The target is a FeoA family protein from Desulfurococcus.

Target sequence: METTLDSAPPGSRVRISSILHHGGWVHRLYQLGVFPGVIVEVVHNEGRGPVVIRVNGSEVVLGKGLARRIVVEQLREETG

Starting nanobody binder, numbered sequentially along the chain: EVQLVESGGGLVQPGGSLRLSCAASGFSISGYSMAWFRQAPGKEREFVAESLEPGYDLYGASVVGRFTMSRDDSKNTVYLQMNSLRAEDTAVYYCAALRHGSRTTEFDYWGQGTLVTVSS

Folding the sequences together gives this model.
């Protein structure tokens, strides 16, 4: 199930599926470890402000507009 | 030739607000990621905020929820709105520019900085 990062539940882990907008600026996200295939933890997301994620042990804070451009798939916890 | 000139720094009480501006000349910011950094005496330079392009922003964890970056490419200017200021925010604030598509972490242009002092 895919959604955008700005809608991802806090405390969840998500896999980045794609970043919606092509251009040279996306390389800056790649430098921060934010690129397709990467699993990140959603540390804070109150729905109206910046989204805080943890990538490779470091926190990255994304404004809501940028978070809306990042497509994610919520990872399911295996129970059993 | 190429310049970034910050303004809006000053003395403010804890809990107060300031708005910083950075006017660019000699190049168009529309092809650049624009950022704010800060450096307090005796500390390493700290990332504060970055605008990849209008509406797409990143922030340092220490300022989340308190600072908001914006840019007006038609005026070749970026802004940093600083609210709920704390003593720990005292620093020289620098504007910086990085050309889109660059694979380096070193920013191309830097301003001279503007001093923000938060003191009770």
């Amino acid at each position: 199930m895919e959604t955008t990062l700005d809608s991802a539940p806090p405390g969840s882990r998500v896999r980045i599926s794609s970043i919606l907008h092509h251009g040279g600026w996306v390389h800056r996200l790649y430098q921060l470890g934010v690129f397709p295939g990467v699993i990140v933890e959603v540390v804070h997301n109150e729905g109206r402000g910046p989204v805080v994620i943890r990538v490779n042990g470091s926190e990255v804070v994304l404004g809501k507009g940028l978070a809306r451009r990042i497509v994610v798939e919520q990872l399911r916890e295996e129970t059993g | 030739e190429v310049q970034l000139v910050e303004s809006g720094g000053g003395l403010v009480q804890p809990g107060g607000s300031l708005r910083l501006s950075c006017a660019a000349s000699g190049f168009s910011i529309s092809g650049y990621s624009m950022a704010w950094f800060r450096q307090a005496p005796g500390k390493e330079r700290e990332f504060v905020a970055e605008s990849l392009e209008p509406g797409y922003d990143l922030y340092g964890a220490s300022v989340v929820g308190r600072f908001t970056m914006s840019r007006d490419d038609s005026k070749n200017t970026v802004y940093l709105q600083m609210n709920s200021l704390r003593a720990e925010d005292t620093a020289v604030y620098y504007c910086a520019a990085l050309r889109h598509g660059s694979r380096t972490t070193e920013f191309d242009y830097w301003g001279q900085g503007t001093l923000v002092t938060v003191s009770s």

All structures and effects described here come from computation, and none has been measured by experiment.

## Mutant 1

What does L52→T/Y56→E do to the binder's interaction with the target?

It is predicted to loosen it greatly, so the starting design remains the incumbent. In CDR2, L52 rests against target W25, R28, L29 and L66, while Y56 lies along W25, G65, L66 and R69 and hydrogen-bonds to R69. The mutant cannot be placed reliably. Two polar replacements probably cover this largely nonpolar helical surface poorly, though their effects cannot be separated.

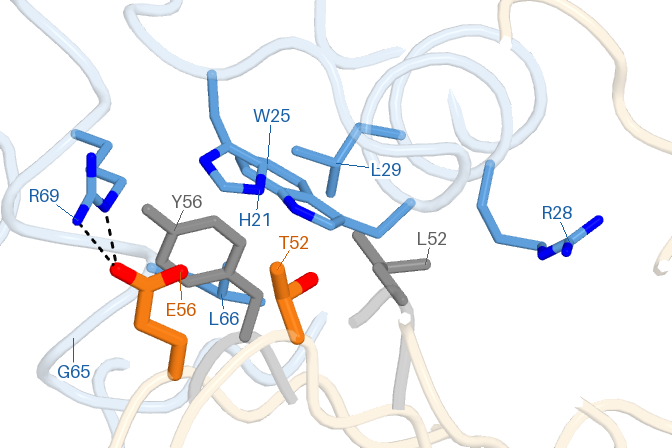
L52→T/Y56→E near target W25, R28, L66 and R69, with old side chains gray, new ones orange and target residues blue. In every panel, a dashed line is a polar contact in that particular model; a bond that most other predictions lack is treated as absent in the text.

## Mutant 2

Where does H100→P/S102→A land relative to the incumbent?

It is predicted to land below it. In CDR3, H100 leans on target G24 and W25, whereas proline makes no lasting contact. Position 102 only grazes the target either way. Backbone hydrogen bonds from binder G101 to target G24 and from binder T104 to target Q31 disappear, as does binder L52's contact with L29. Proline may be distorting the loop.

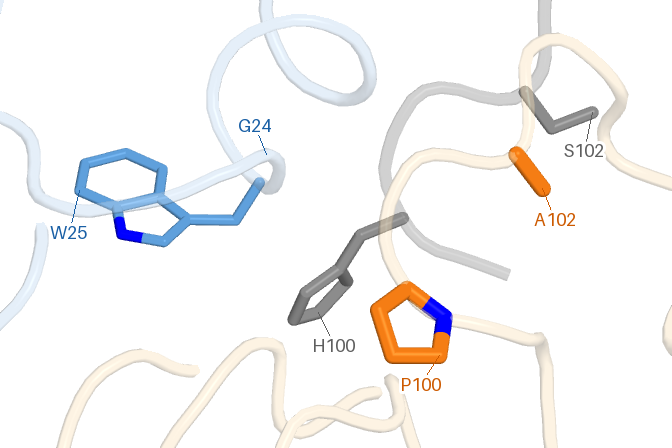
H100→P/S102→A, with target G24 and W25.

## Mutant 3

Does E53→D/Y56→L lose or gain affinity relative to the incumbent?

It gains predicted affinity and becomes the incumbent. In CDR2, D53 still touches target W25 but lacks glutamate's hydrogen bond to it. L56 keeps contact with target W25, L66 and R69, giving up G65 and the hydrogen bond to R69. Binder T104's bond to Q31 also goes. These hydrogen bonds appear dispensable, and leucine may fit the nonpolar surface better, but neither mutation can be credited alone.

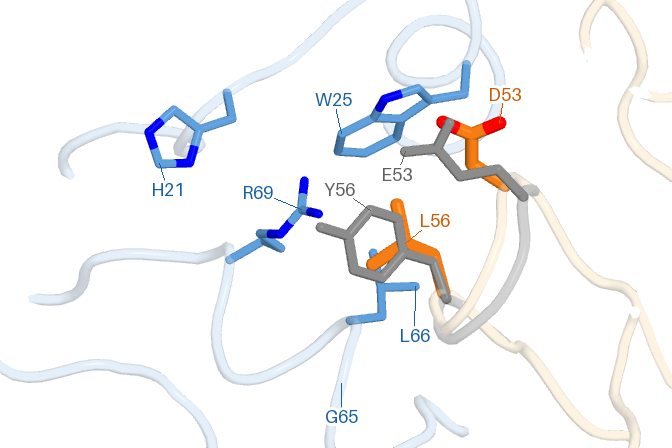
E53→D/Y56→L, with target W25, G65, L66 and R69.

## Mutant 4

Does binding survive F107→Y intact?

Yes, and it is predicted to improve, so Y107 is carried forward. F107, in CDR3, has no persistent target contact, and tyrosine just brushes target R28. Elsewhere, binder Y59 gains contact with target P50, and binder T104 recovers its backbone hydrogen bond to Q31. The added hydroxyl may help indirectly, by settling the loop.

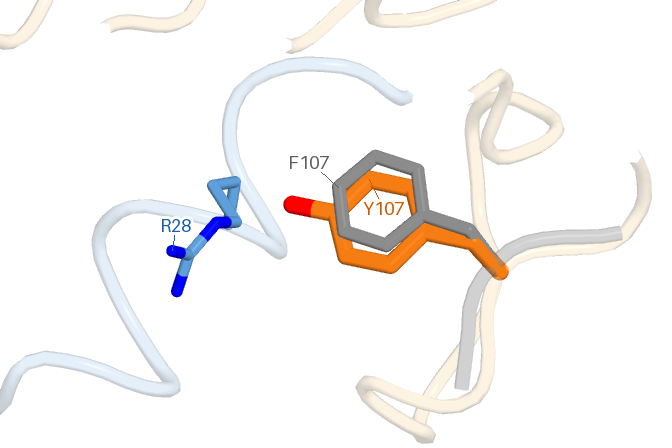
F107→Y, with target R28.

## Mutant 5

What does G55→A/T105→S do to the interaction?

The modelled interaction loosens sharply. Binder G55 in CDR2 only skims target G65 and L66, and T105 in CDR3 only skims R28 and Q31, yet the mutant has no dependable binding position. Such light contacts do not explain the loss. Glycine may permit a backbone turn that alanine resists.

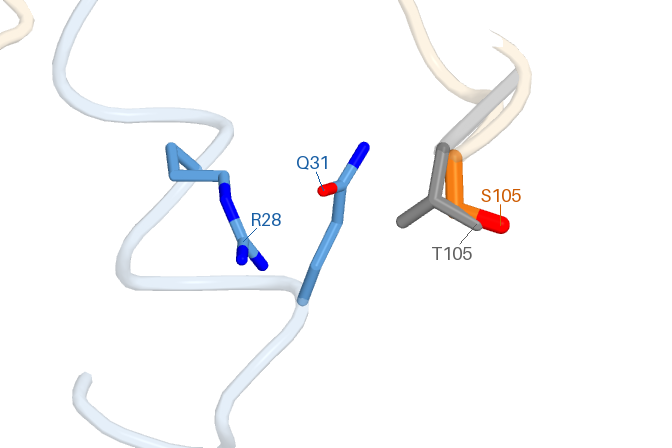
T105→S overlaid on the incumbent's pose, with target R28 and Q31.

## Mutant 6

Where does D57→S/S102→V stand against the incumbent?

The prediction puts it far below. In the incumbent, D57 forms a backbone-to-backbone hydrogen bond with target G63, and S102 has a backbone hydrogen bond to target Q31. No convincing complex emerges for the mutant. Since backbone bonds can outlast a side-chain swap, altered loop shape is a plausible cause, at either site.

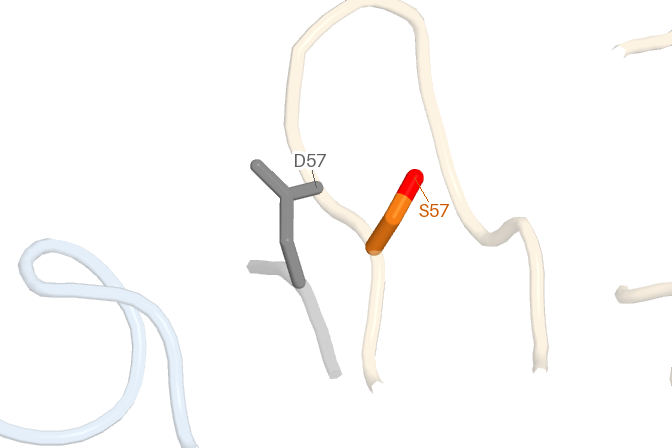
D57→S, with no target residue near enough to be drawn.

## Mutant 7

Is affinity lost or gained with G55→D/H100→Q?

A great deal of predicted affinity is lost. G55 sits lightly beside target G65 and L66, and H100 lies against G24 and W25; with both replaced, the binder's placement becomes uncertain. Aspartate restricts the backbone more than glycine, and glutamine offers the tryptophan no ring. Either could be responsible.

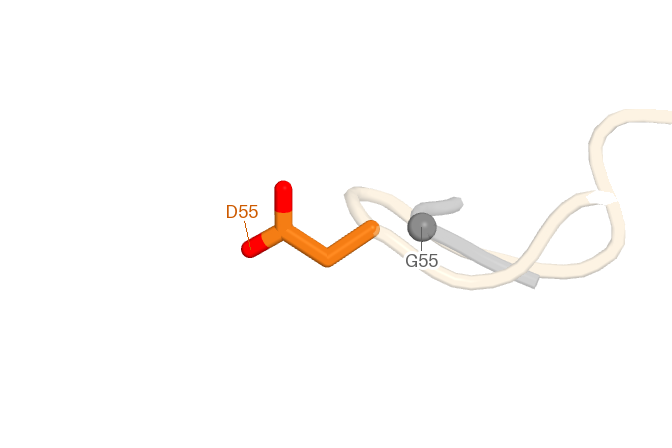
G55→D, which has no target residue within drawing range.

## Mutant 8

Does binding come through H100→P/Y107→F intact?

No, it is expected to weaken. P100 again loses target G24 and W25, and F107 loses the slight touch on R28. Binder R103 gains contact with target H27, but binder Y59 leaves P50, and the backbone bonds from binder G101 to G24 and S102 to Q31 vanish. Both mutations probably contribute, since one undoes the change in mutant 4 and the other echoes mutant 2.

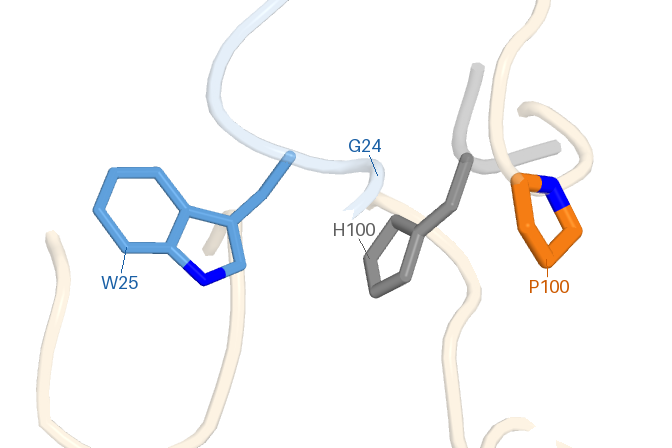
H100→P, with target G24 and W25.

## Mutant 9

What happens to the interaction with H100→F/T104→L?

It is computed to become much looser. F100 still meets target G24 and W25, but L104 merely grazes Q31, where threonine had a backbone hydrogen bond. The bonds from binder G101 to G24 and S102 to Q31 also go, along with binder L52's contact with L29. A ring at position 100 is evidently not enough to preserve CDR3's hydrogen bonds in this pairing.

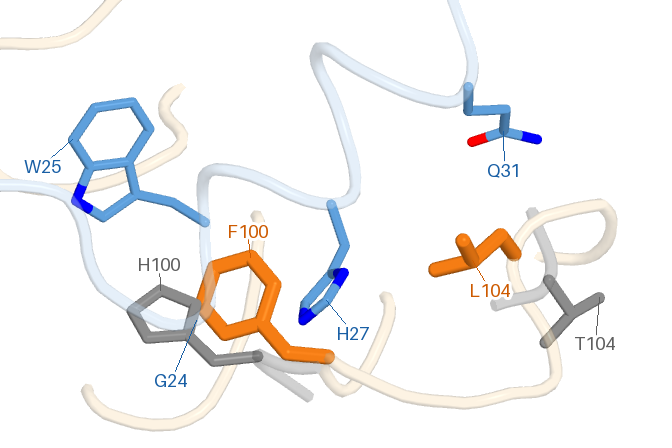
H100→F/T104→L, with target G24, W25, H27 and Q31.

## Mutant 10

Where does S33→G/Y59→F fall relative to the incumbent?

It comes out above it in the prediction and takes over as incumbent. Position 33, in CDR1, makes no sustained target contact before or after. F59, like tyrosine, rests on target P50 and V61 and pairs its backbone with V61. The hydroxyl seems unnecessary beside these nonpolar residues, but unchanged contacts reveal neither why the design improves nor which mutation helps.

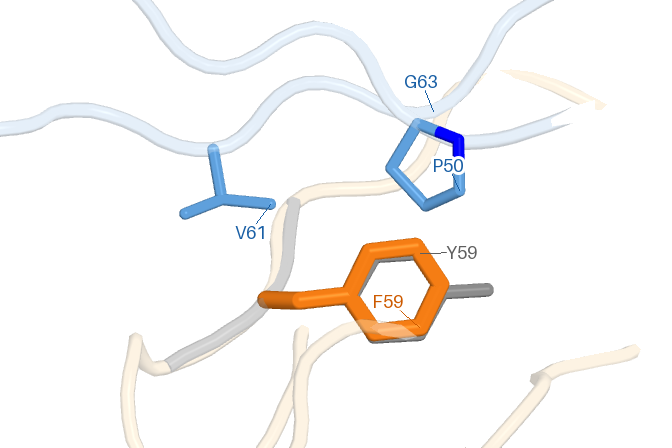
Y59→F, with target P50, V61 and G63.

## Mutant 11

Does L58→F/T104→V lose affinity or gain it?

It loses heavily in predicted affinity. In the incumbent, CDR2's L58 nestles among target L32, L62 and L66, and T104 has its backbone bond to Q31. The mutant finds no trustworthy fit. Phenylalanine may be too bulky for this leucine cluster, although valine also removes a hydroxyl that could support CDR3.

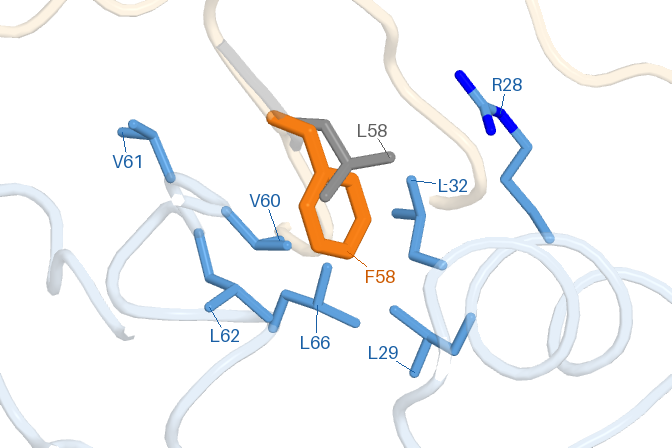
L58→F overlaid on the incumbent's pose, with target L32, L62 and L66.

## Mutant 12

Does binding withstand E50→K?

No, it is predicted to weaken severely. Binder E50, in CDR2, lies against target R28 and forms a salt bridge with it. With lysine, no reliable complex is modelled. The likely reason is that charge reversal turns attraction to the arginine into repulsion.

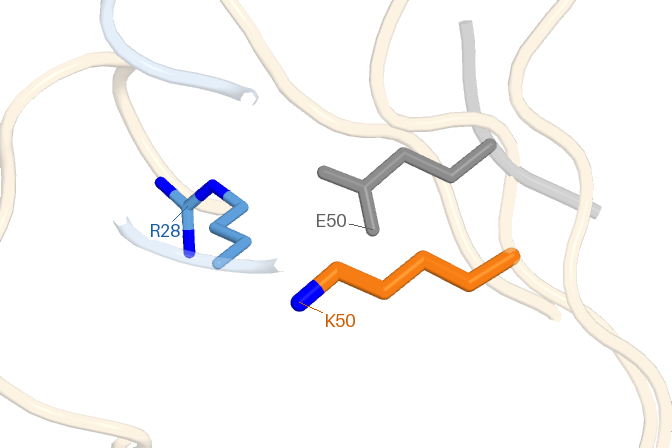
E50→K, with target R28.

## Mutant 13

What does L56→V do to the interaction?

It loosens the modelled interaction. Valine touches the same target residues as leucine, W25, L66 and R69, but binder L52 loses contact with L66. Valine is shorter and branches closer to the backbone, so it may fill this spot less well and shift its neighbour. Nonpolar character alone does not seem sufficient.

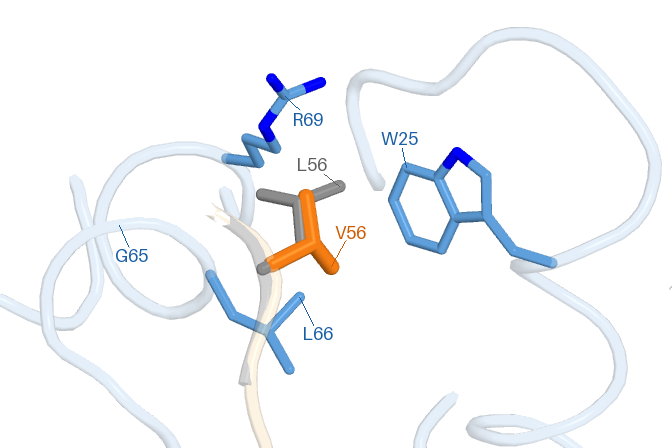
L56→V, with target W25, G65, L66 and R69.

## Mutant 14

Where does L58→F/F59→Y land relative to the incumbent?

It is predicted to fall far below it. L58 contacts target L32, L62 and L66, and F59 contacts P50 and V61, but the mutant cannot be positioned with any certainty. Tyrosine at 59 made those same contacts in an earlier incumbent, so suspicion falls mainly on F58, which mutant 11 shares.

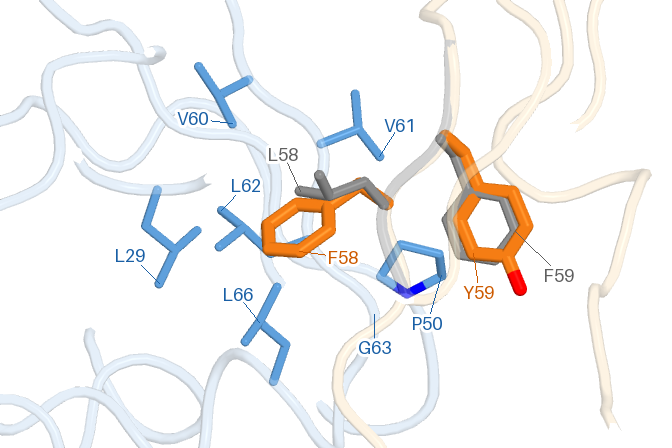
L58→F/F59→Y overlaid on the incumbent's pose, with target P50, V61, L62 and L66.

## Mutant 15

Is affinity gained or lost with L58→Y?

Predicted affinity drops steeply. Replacing only the leucine that sits among target L32, L62 and L66 is enough to leave the binder without a credible placement. Together with both F58 mutants, this suggests that the site suits a branched aliphatic side chain and has little room for an aromatic ring.

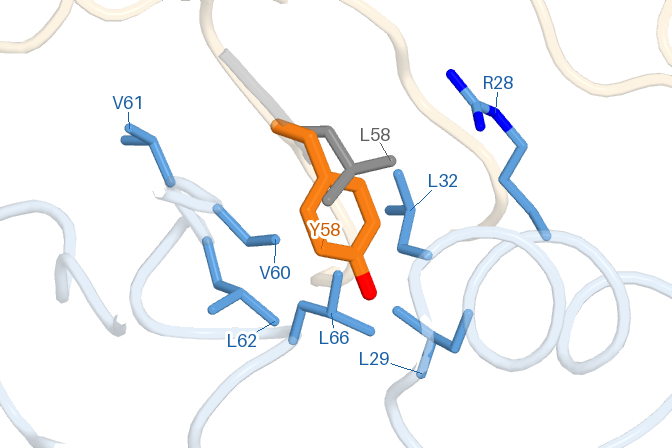
L58→Y overlaid on the incumbent's pose, with target L32, L62 and L66.

## Mutant 16

Does binding survive H100→L intact?

No, the prediction is far weaker binding. Histidine lies against target G24 and W25, while the leucine mutant has no well-defined bound position. This isolates position 100 as sensitive. Histidine's flat, polar ring may both suit the tryptophan and support the loop, a combination that proline, glutamine, phenylalanine and leucine all lack.

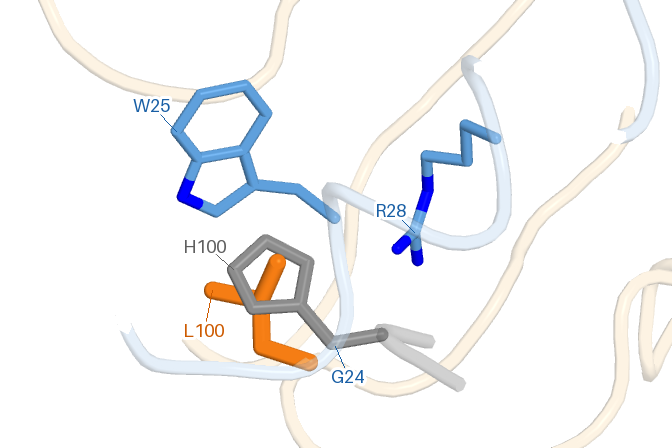
H100→L, with target G24, W25 and R28.

## The resulting design

The best design overall is mutant 10. It carries S33→G/E53→D/Y56→L/Y59→F/F107→Y and is predicted to bind far better than the starting design, with a confidently modelled interface.

Final sequence: EVQLVESGGGLVQPGGSLRLSCAASGFSISGYGMAWFRQAPGKEREFVAESLDPGLDLFGASVVGRFTMSRDDSKNTVYLQMNSLRAEDTAVYYCAALRHGSRTTEYDYWGQGTLVTVSS

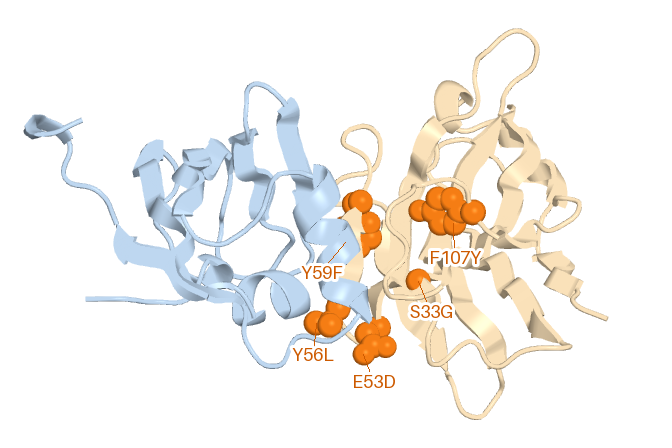
The whole final complex, with the target pale blue, the binder pale orange and side chains that differ from the start as orange spheres.

## What this target wants

The predictions favor a CDR2 that covers the target's helices with well-sized nonpolar side chains. Binder L52 meets target W25, R28 and L66, L56 meets W25, L66 and R69, and L58 sits among L32, L62 and L66. Beside them, acidic E50 pairs with target R28, and D53 touches W25. Binder D57 and F59 form backbone hydrogen bonds with target G63 and V61, while the ring of F59 covers P50 and V61, and framework V64 also touches V61.

In CDR3, the predictions favor histidine at 100 against target G24 and W25, tyrosine over phenylalanine at 107, and a loop shape that preserves backbone bonds from G101 to G24 and from S102 and T104 to Q31.

They disfavor a positive charge at binder position 50, aromatic rings at 58, the shorter valine at 56 and leucine at 100. Other replacements for H100, and changes to L52, G55, D57, S102, T104 and T105, also fare poorly, but only in paired mutations, so those warnings are less certain.